A site made of strand backbone and nonpolar side chains, bordered by acidic groups, asks a binder to satisfy hydrogen bonds while covering a greasy surface. The aldo/keto reductase from Campylobacter coli, represented here by what may be a single domain, posed this problem to a 68-residue minibinder. All structures and binding changes below were computed predictions, not laboratory observations.

Target sequence: MDLLLIHEPYENSLQIYDAMQEAFENKLIKSLGVSNFNENLLFDFIQKVTIKPVINQCETHLLYQQKSLHKALQKHDIFLQSWSPFIANKNKIFNHPLLLCMAKKYSKTPAQIILNFLYKLGILLIPKSSNLQIFDFELEDEDTQKLIYLDQNKSFFGWYD

Starting binder: MLKRLFRPDASFILTPKDVNGPNPKIEIESSGDDDEAVKILNEVAPLIIKKVKGEKGALTVKRTLYRN

Here is the predicted structure of the unmutated complex.
Amino acid sequence: MDLLLIHEPYENSLQIYDAMQEAFENKLIKSLGVSNFNENLLFDFIQKVTIKPVINQCETHLLYQQKSLHKALQKHDIFLQSWSPFIANKNKIFNHPLLLCMAKKYSKTPAQIILNFLYKLGILLIPKSSNLQIFDFELEDEDTQKLIYLDQNKSFFGWYD
Amino acid sequence: MLKRLFRPDASFILTPKDVNGPNPKIEIESSGDDDEAVKILNEVAPLIIKKVKGEKGALTVKRTLYRN
């Protein structure tokens, strides 16, 4: 299941996506997606294309959970896919006391807790990050709610500003 | 609720560079096989240039293709 994405919203995104649609119609690529589109850009874009993207890949992690974008994508049957789920280790997120506590509780690593959490919210992971026993346990609802409250709703990489 | 239907084996991300200018480049980032990425780039990059610059520009920029 090969997926072809446009890296971000460019001024000429529609022309670029039109070429991608031709490749899809010629069976070179099985799925089309976009990346780094905010809600307004996404809404305008999907009304102008023939083949709706299946994924919008955006910065999504414990401190920027994209709650509004995710809800909007769900209304349009588009998946949110996370990039930088660990914030490139810049925030020392693996040392967060809540994650360390849950890691001990579930006998997992902080990384496994984060990936399981995103998965439980219905957020897709990038293909190479879906390894290593992140699907063989289930966070309790109370723990999930605690992680939901860590959201700061702020980009750590300066996208979308 | 995660949907298993959209677990692709490989993802390819296109980054156009200066496609409106004299030296357009298109880069590809891949989580999959490099040979497949080059194949996709070679098939899609000319189409992108044609759509962005129109039919008159498509043949003149063919030499400016890159992969990730």
């Amino acid at each position: 299941m090969d997926l072809l994405l446009i890296h971000e919203p460019y001024e000429n995104s529609l022309q670029i996506y039109d070429a991608m649609q031709e490749a899809f119609e010629n069976k070179l690529i099985k799925s089309l997606g976009v990346s780094n589109f905010n809600e307004n850009l996404l809404f305008d874009f999907i009304q102008k294309v023939t083949i709706k993207p299946v994924i919008n890949q955006c910065e999504t992690h414990l401190l920027y959970q994209q709650k509004s974008l995710h809800k909007a994508l769900q209304k349009h049957d588009i998946f949110l896919q996370s990039w930088s789920p660990f914030i490139a280790n810049k925030n020392k997120i693996f040392n967060h006391p809540l994650l360390l506590c849950m890691a001990k509780k579930y006998s997992k690593t902080p990384a496994q807790i984060i990936l399981n959490f995103l998965y439980k919210l219905g957020i897709l992971l990038i293909p190479k990050s879906s390894n290593l026993q992140i699907f063989d346990f289930e966070l309790e609802d109370e723990d999930t709610q605690k992680l939901i409250y860590l959201d700061q709703n702020k980009s750590f990489f300066g996208w979308y500003d | 609720m995660l949907k298993r239907l959209f677990r692709p084996d490989a993802s390819f991300i296109l980054t156009p560079k200066d496609v409106n200018g004299p030296n357009p480049k298109i880069e590809i980032e891949s989580s999959g096989d490099d040979d497949e990425a080059v194949k996709i780039l070679n098939e899609v990059a000319p189409l992108i240039i044609k759509k962005v610059k129109g039919e008159k520009g498509a043949l003149t920029v063919k030499r400016t293709l890159y992969r990730n």

Target residues are labelled as such, and all others belong to the binder. In the starting model, Ala10, Phe12 and Leu14 formed backbone hydrogen bonds along target Leu3, Leu5 and His7, while the binder's first helix lay against the target helix bearing Asp18, Ala19 and Glu22. Each variant was built on and compared with the reference, the best design up to that point, initially the starting binder.

Variant 1 combined Leu2Pro, at a loop position without steady contact, with Leu47Phe, where the helix met target Ala19 and Glu22. Interaction was predicted to be strongly disfavoured. No reliable pose emerged. The ring may have crowded the facing helices, although the proline could also have contributed.

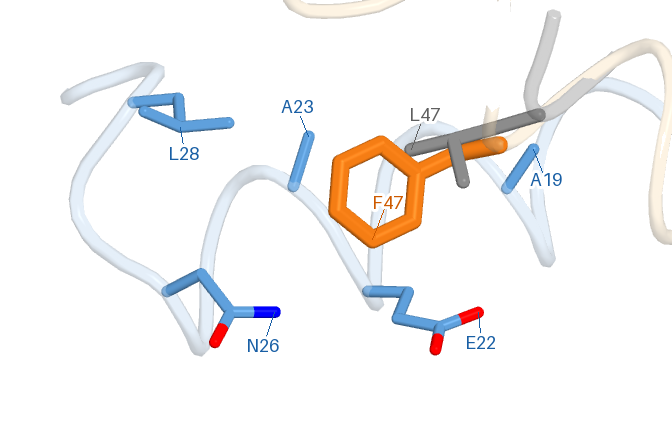
Leu47Phe near target Ala19, Glu22 and Ala23, with the old side chain gray, the new one orange and target residues blue. Only one of the repeated predictions is pictured each time, with dashes for its possible hydrogen bonds; only those that persist from model to model count as bonds in the text.

Variant 2 carried Phe12Val and Ser31Asp. Phe12 paired with the backbone of target Leu3 and Leu5, and loop residue Ser31 grazed target Pro127 and Lys128. The complex was expected to be less stable. Val12 kept the pairing and added packing against target Met1 and Leu4, while Asp31 remained peripheral, so the contacts did not explain the decline.

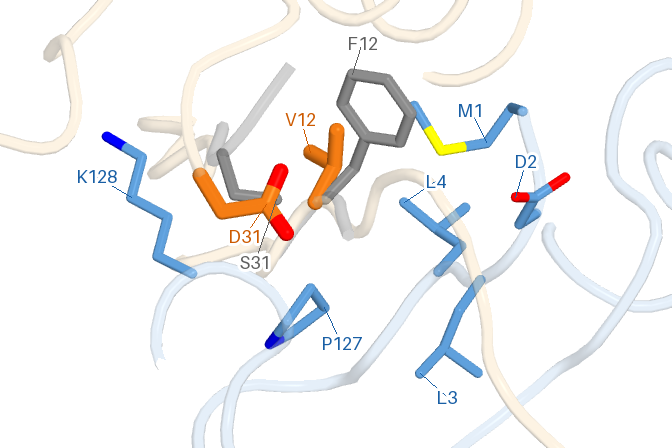
Phe12Val and Ser31Asp with target Met1, Leu3, Leu4, Pro127 and Lys128.

Variant 3 joined Ser31Tyr to two helix changes, Val44Ser and Val52His. Val44 lightly touched target Leu4 and Ala23, and Val52 rested on target Asn12. The set was a large predicted loss for binding. The binder could not be placed with confidence, and added bulk or a more polar helix face might have been responsible.

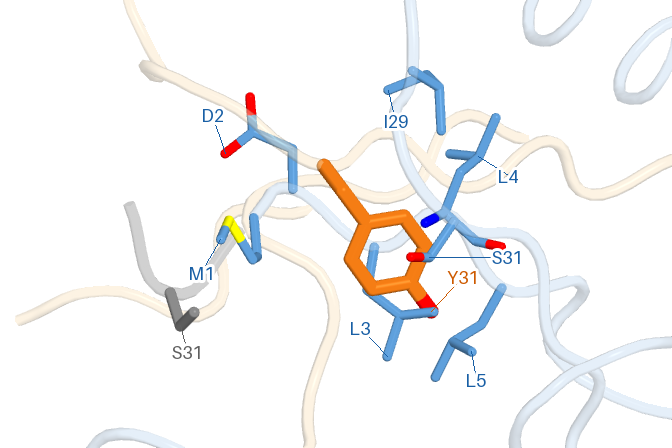
Ser31Tyr, overlaid on the earlier pose, with target Met1, Asp2, Leu3 and Leu4.

Variant 4 comprised Thr15Gln, Ser31Lys and Ile48Leu. Strand residue Thr15 brushed target His7 and Tyr10, while helix residue Ile48 lay against target Ile16 and Ala19. The modelled interface was likely far worse than that of the reference. Its geometry was uncertain, though a lysine near target Lys128 could have been repelled.

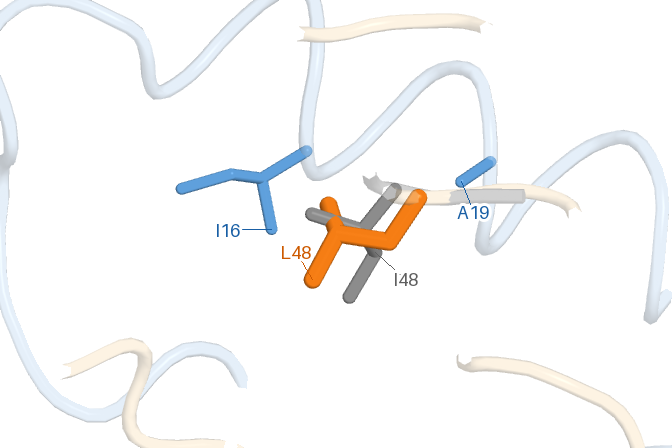
Ile48Leu beside target Ile16 and Ala19.

Variant 5 introduced Phe6Met, Leu14Phe and Val19Phe. Loop residue Phe6 covered target Val54, Phe79 and Leu124, strand residue Leu14 contacted target Leu4 and Met20, and Val19 skimmed target Asn12. The variant was expected to fall far short of the reference. No dependable pose was found, perhaps because two nonpolar contacts were reshaped at once.

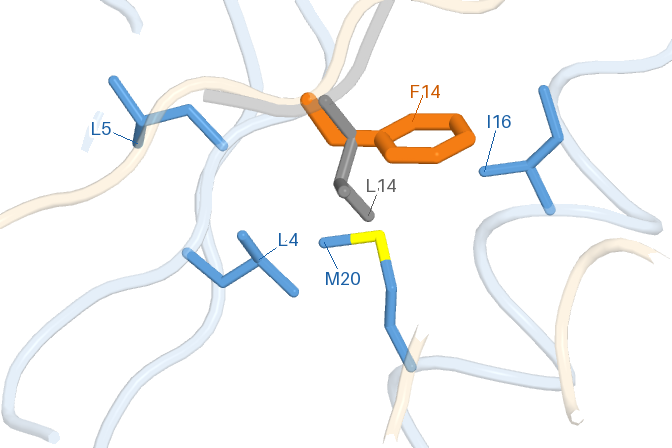
Leu14Phe among target Leu4, Leu5, Ile16 and Met20.

Variant 6 paired Lys3Val with Lys51Met. Lys3 scarcely reached target Phe79, whereas helix residue Lys51 formed salt bridges with target Asp18 and Glu22. Interaction was computed to be disfavoured. The pose was unresolved, but neutral methionine cannot form those bridges, which offered a plausible cause.

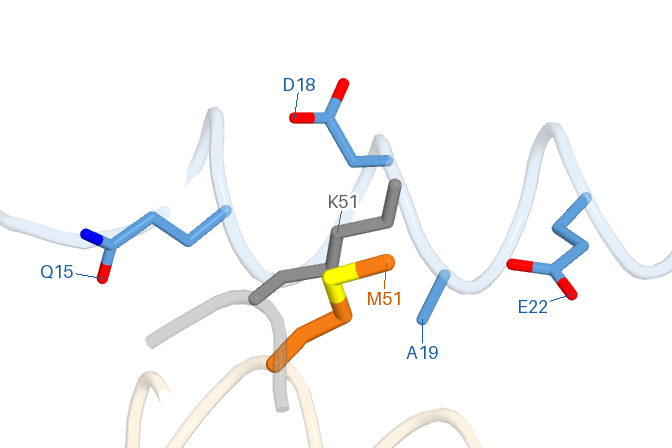
Lys51Met with target Gln15, Asp18, Ala19 and Glu22.

Variant 7 replaced the same lysine through Lys51Pro and added Ile40Thr, where the helix touched target Leu4 and Ile29. The complex was predicted to be much less stable. No convincing arrangement resulted. Proline removed the charge and probably distorted the helix, while threonine offered less nonpolar surface.

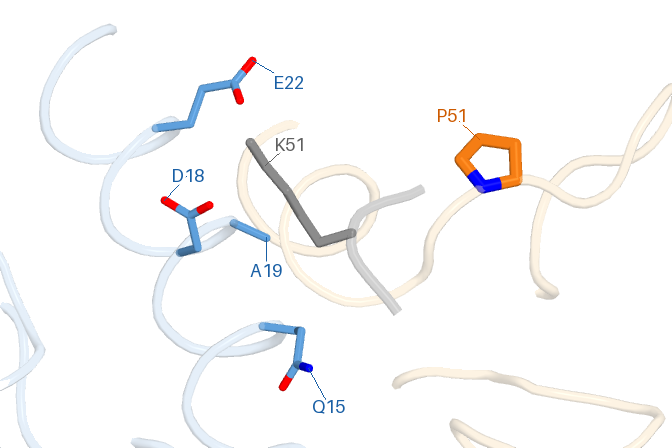
Lys51Pro, overlaid on the earlier pose, near target Asp18, Ala19 and Glu22.

Variant 8 made Glu43Gln and Val52Ala, at helix positions contacting target Leu28 and Asn12, respectively. The pair was a predicted loss for binding. Gln43 still met target Leu28, but Ala52 only grazed target Gln15, suggesting that the shorter side chain gave up useful packing.

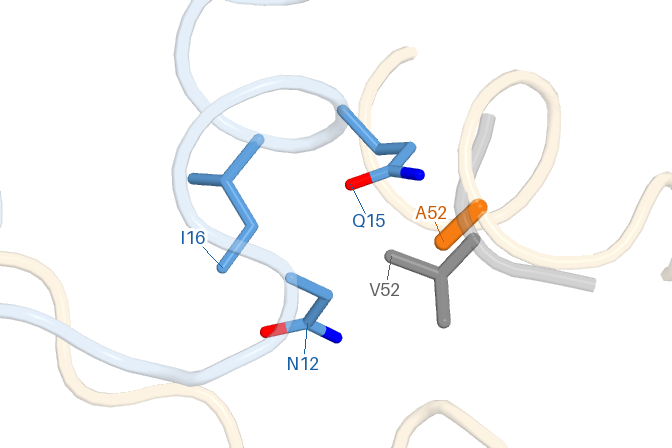
Val52Ala near target Asn12, Gln15 and Ile16.

Variant 9 combined Lys3Glu, at the fringe of target Phe79, with Leu14Phe, facing target Leu4 and Met20. The computed interface was likely much poorer than the reference's. No pose could be trusted. Both variants containing Leu14Phe had now fared badly, consistent with limited room for a ring, although neither isolated it.

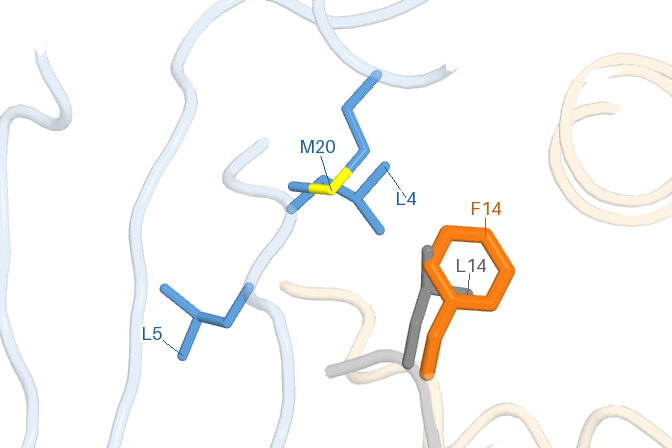
Leu14Phe beside target Leu4, Leu5 and Met20.

Variant 10 carried Asp9Asn, in a loop skimming target Pro127, with Phe12Tyr and Leu14Trp in the paired strand. It was expected to bind less well than the reference. The binder adopted a different pose in which neither Tyr12 nor Trp14 held a steady contact. The bulky indole may have prevented the strands from meeting.

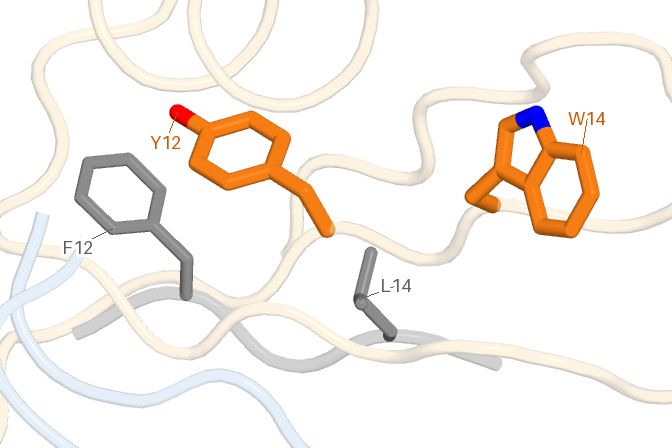
Leu14Trp and Phe12Tyr, with the old binder overlaid on the new pose.

Variant 11 altered three loop positions through Pro8Glu, Ser11Asn and Ser31Leu. Pro8 rested on target Leu3, and both serines lightly touched target Pro127. Interaction was predicted to be disfavoured. The binder's placement was uncertain, and loss of proline's rigidity and packing was one possible reason.

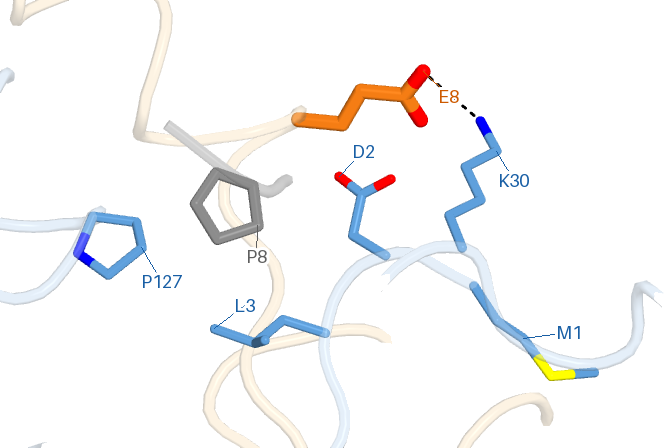
Pro8Glu near target Asp2, Leu3 and Pro127.

Variant 12 combined Phe12Tyr, in the strand paired with target Leu3 and Leu5, with Glu43Ile, opposite target Leu28. The complex was predicted to be more stable. Tyr12 kept the backbone bonds and reached target Asp2, Ile43 lay against target Leu28, and Phe6 and Asp9 gained contacts with target Met1. Isoleucine plausibly suited a leucine neighbour better than glutamate did, though neither change was tested alone. Both were carried forward in the new reference.

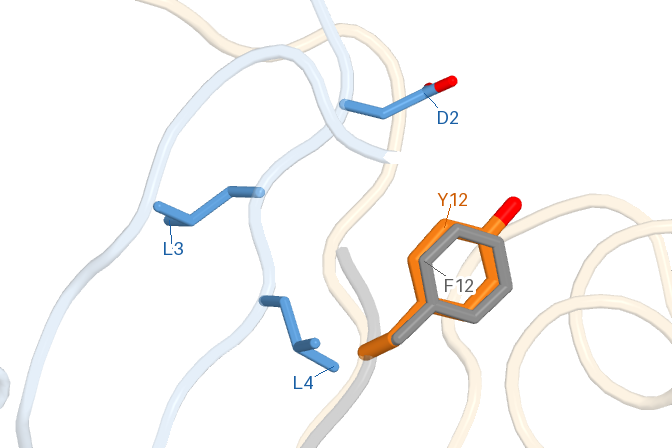
Phe12Tyr with target Asp2, Leu3 and Leu4.

Variant 13 introduced Asp9Trp and Ile13Leu. Asp9 now hydrogen-bonded to the backbone of target Met1, and strand residue Ile13 contacted target Leu5 and His7. The result was a large computed loss for binding. Leu13 kept those partners, but Trp9 lay against target Asp2 and Pro127, the pose shifted, and Phe6 left target Met1, Val54 and Ile55. Trading hydrogen bonds for bulk may have displaced the loop.

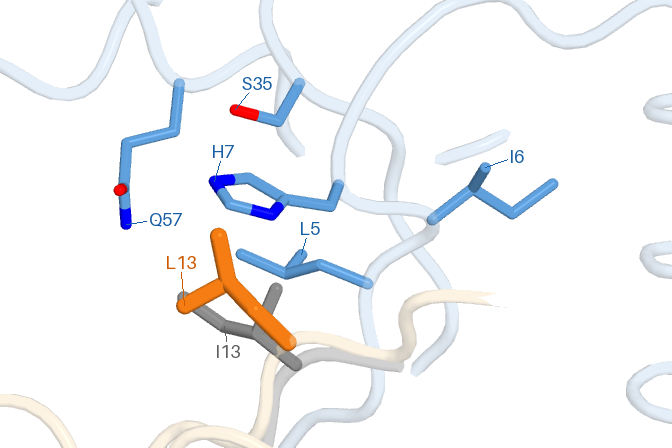
Ile13Leu near target Leu5, Ile6, His7 and Gln57.

Variant 14 comprised Met1His, Asn20His and Lys51His. The binder's Met1 had no steady partner, Asn20 hydrogen-bonded to target Asn12, and Lys51 bridged target Asp18 and Glu22. The modelled interface was likely worse than that of the reference. His20 retained its bond, while His51 replaced the salt bridges with a hydrogen bond to target Glu22. A mostly neutral histidine probably matched this acidic patch less well.

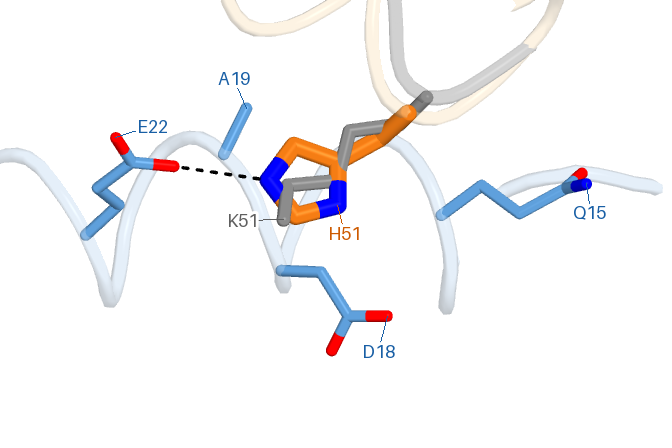
Lys51His with target Gln15, Asp18, Ala19 and Glu22.

Variant 15 made Arg7Phe, Ser11Lys and Ile13Pro. Arg7 lay against target Phe135, Ser11 brushed target Leu3 and Pro127, and Ile13 covered target Leu5 and His7. Binding was expected to fall far below that of the reference. No reliable complex was obtained, possibly because proline disrupted the pairing strand.

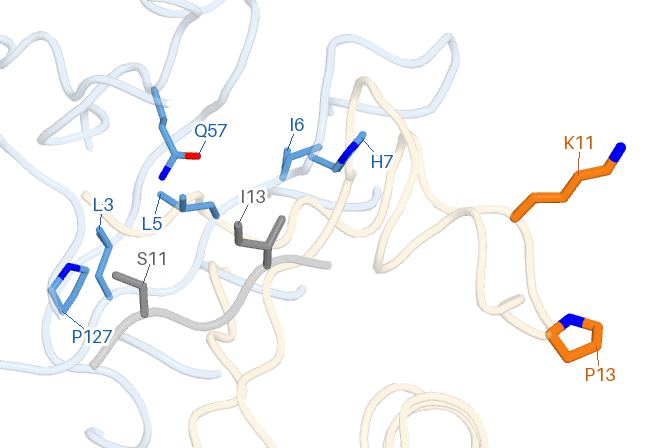
Ile13Pro and Ser11Lys, overlaid on the earlier pose, with target Leu3, Leu5, His7 and Pro127.

Variant 16 applied Ser11Gln and Ser31Asn to the two loop serines at the margin of target Pro127. Interaction was predicted to be favoured. Gln11 packed against target Leu3 and Pro127 and hydrogen-bonded to target Gln57. Asn31 bonded to the backbone of target Pro127 and, through its own backbone, to target Lys128. The longer amides apparently reached partners that serine could not, although their separate contributions were unknown. This variant became the reference.

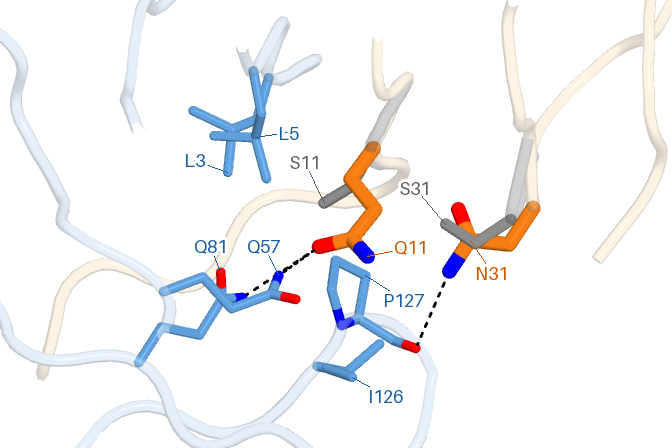
Ser11Gln and Ser31Asn with target Leu3, Gln57, Ile126 and Pro127.

Variant 17 combined Gln11Gly, which removed the side chain bonded to target Gln57, with Pro16Val and Ile40Arg. Pro16 contacted target Tyr10 and Ile16, and Ile40 met target Leu4 and Leu28. The set was a large predicted loss for binding. The strand slipped in register, with Val16 now pairing with target Leu5 and His7, while Arg40 bonded to the backbone of target Leu28. Proline, lacking a backbone hydrogen-bond donor, may have helped fix the original register.

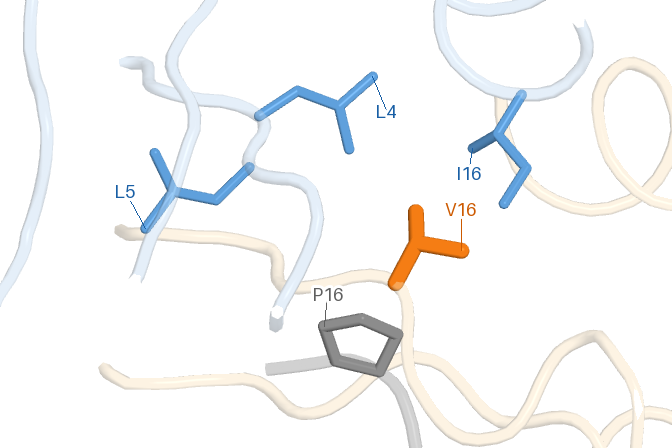
Pro16Val near target Leu4, Leu5 and Ile16, with the old binder overlaid on the new pose.

Variant 18 carried Leu2Tyr and Leu5Phe. In the reference, Leu2 touched target Tyr119 and Lys120, and Leu5 lay against target Tyr119, Gly122 and Leu124. The complex was expected to be about as stable as before. Tyr2 had no steady contact, Phe5 moved to target Phe79, and Arg7 left target Phe135. The terminal loop seemed to tolerate alternative packing, and the reference was retained.

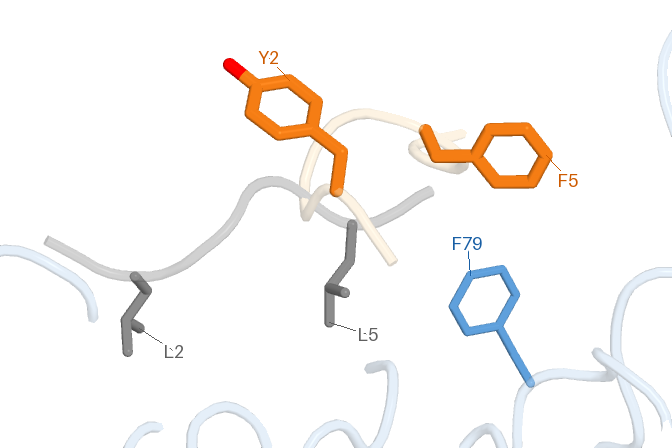
Leu2Tyr and Leu5Phe with target Phe79, the old binder being overlaid on the new pose.

Variant 19 introduced Leu2Met, Val44Leu and Leu47Asn. Leu2 contacted target Tyr119 and Lys120, Val44 hardly reached target Ala19 and Ala23, and Leu47 met target Ala19 and Glu22. The variant was expected to surpass the reference. Met2 stayed on target Tyr119, Leu44 and Asn47 both packed against target Ala19, and Asn47 hydrogen-bonded to target Glu22. Leucine may have filled a gap while asparagine gave the acid a polar partner, but no change was isolated. All three were kept.

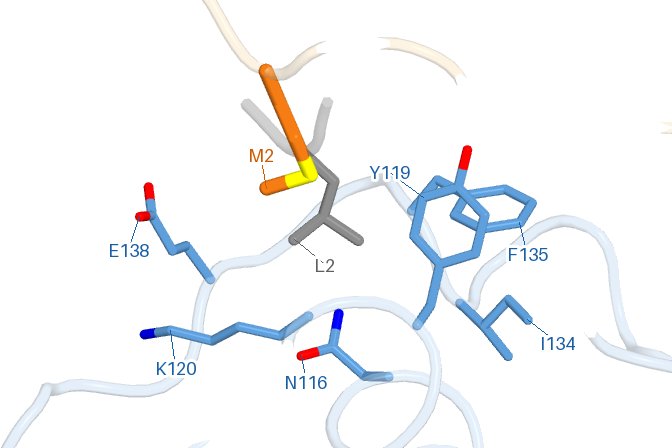
Leu2Met near target Tyr119, Lys120 and Phe135.

Variant 19 was the best design overall and was predicted to bind far better than the start, with a confidently modelled interface. It carried Leu2Met, Ser11Gln, Phe12Tyr, Ser31Asn, Glu43Ile, Val44Leu and Leu47Asn.

Final binder: MMKRLFRPDAQYILTPKDVNGPNPKIEIESNGDDDEAVKILNILAPNIIKKVKGEKGALTVKRTLYRN

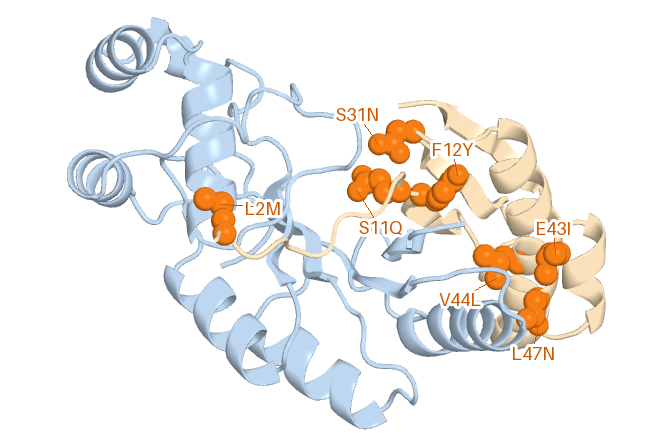
The whole final complex, with the target pale blue, the binder pale orange and side chains that differ from the start as orange spheres.

The predictions favoured a binder whose strand paired with target Leu3, Leu5 and His7, using Tyr12, Ile13 and Leu14, followed by Pro16. On the helix, they favoured aliphatic side chains at positions 40, 43, 44 and 48, facing target Met1, Leu28, Ala19 and Ile16. The acidic target residues Asp18 and Glu22 were best served by a positive charge at position 51 and a hydrogen-bonding amide at 47. In the loops, the preferred design held Phe6 against target Val54, Phe79 and Leu124, with amides at 11 and 31 reaching target Gln57 and the backbone of target Pro127. Positions 2 and 5 appeared more permissive.

Because changes always came in groups, these preferences remained inferences. Within that limit, the predictions favoured avoiding aromatic rings at position 14, tryptophan at 9, new prolines within the strand or helix, polar replacements for Ile40, and removal of Pro8, Pro16 or the charge at 51.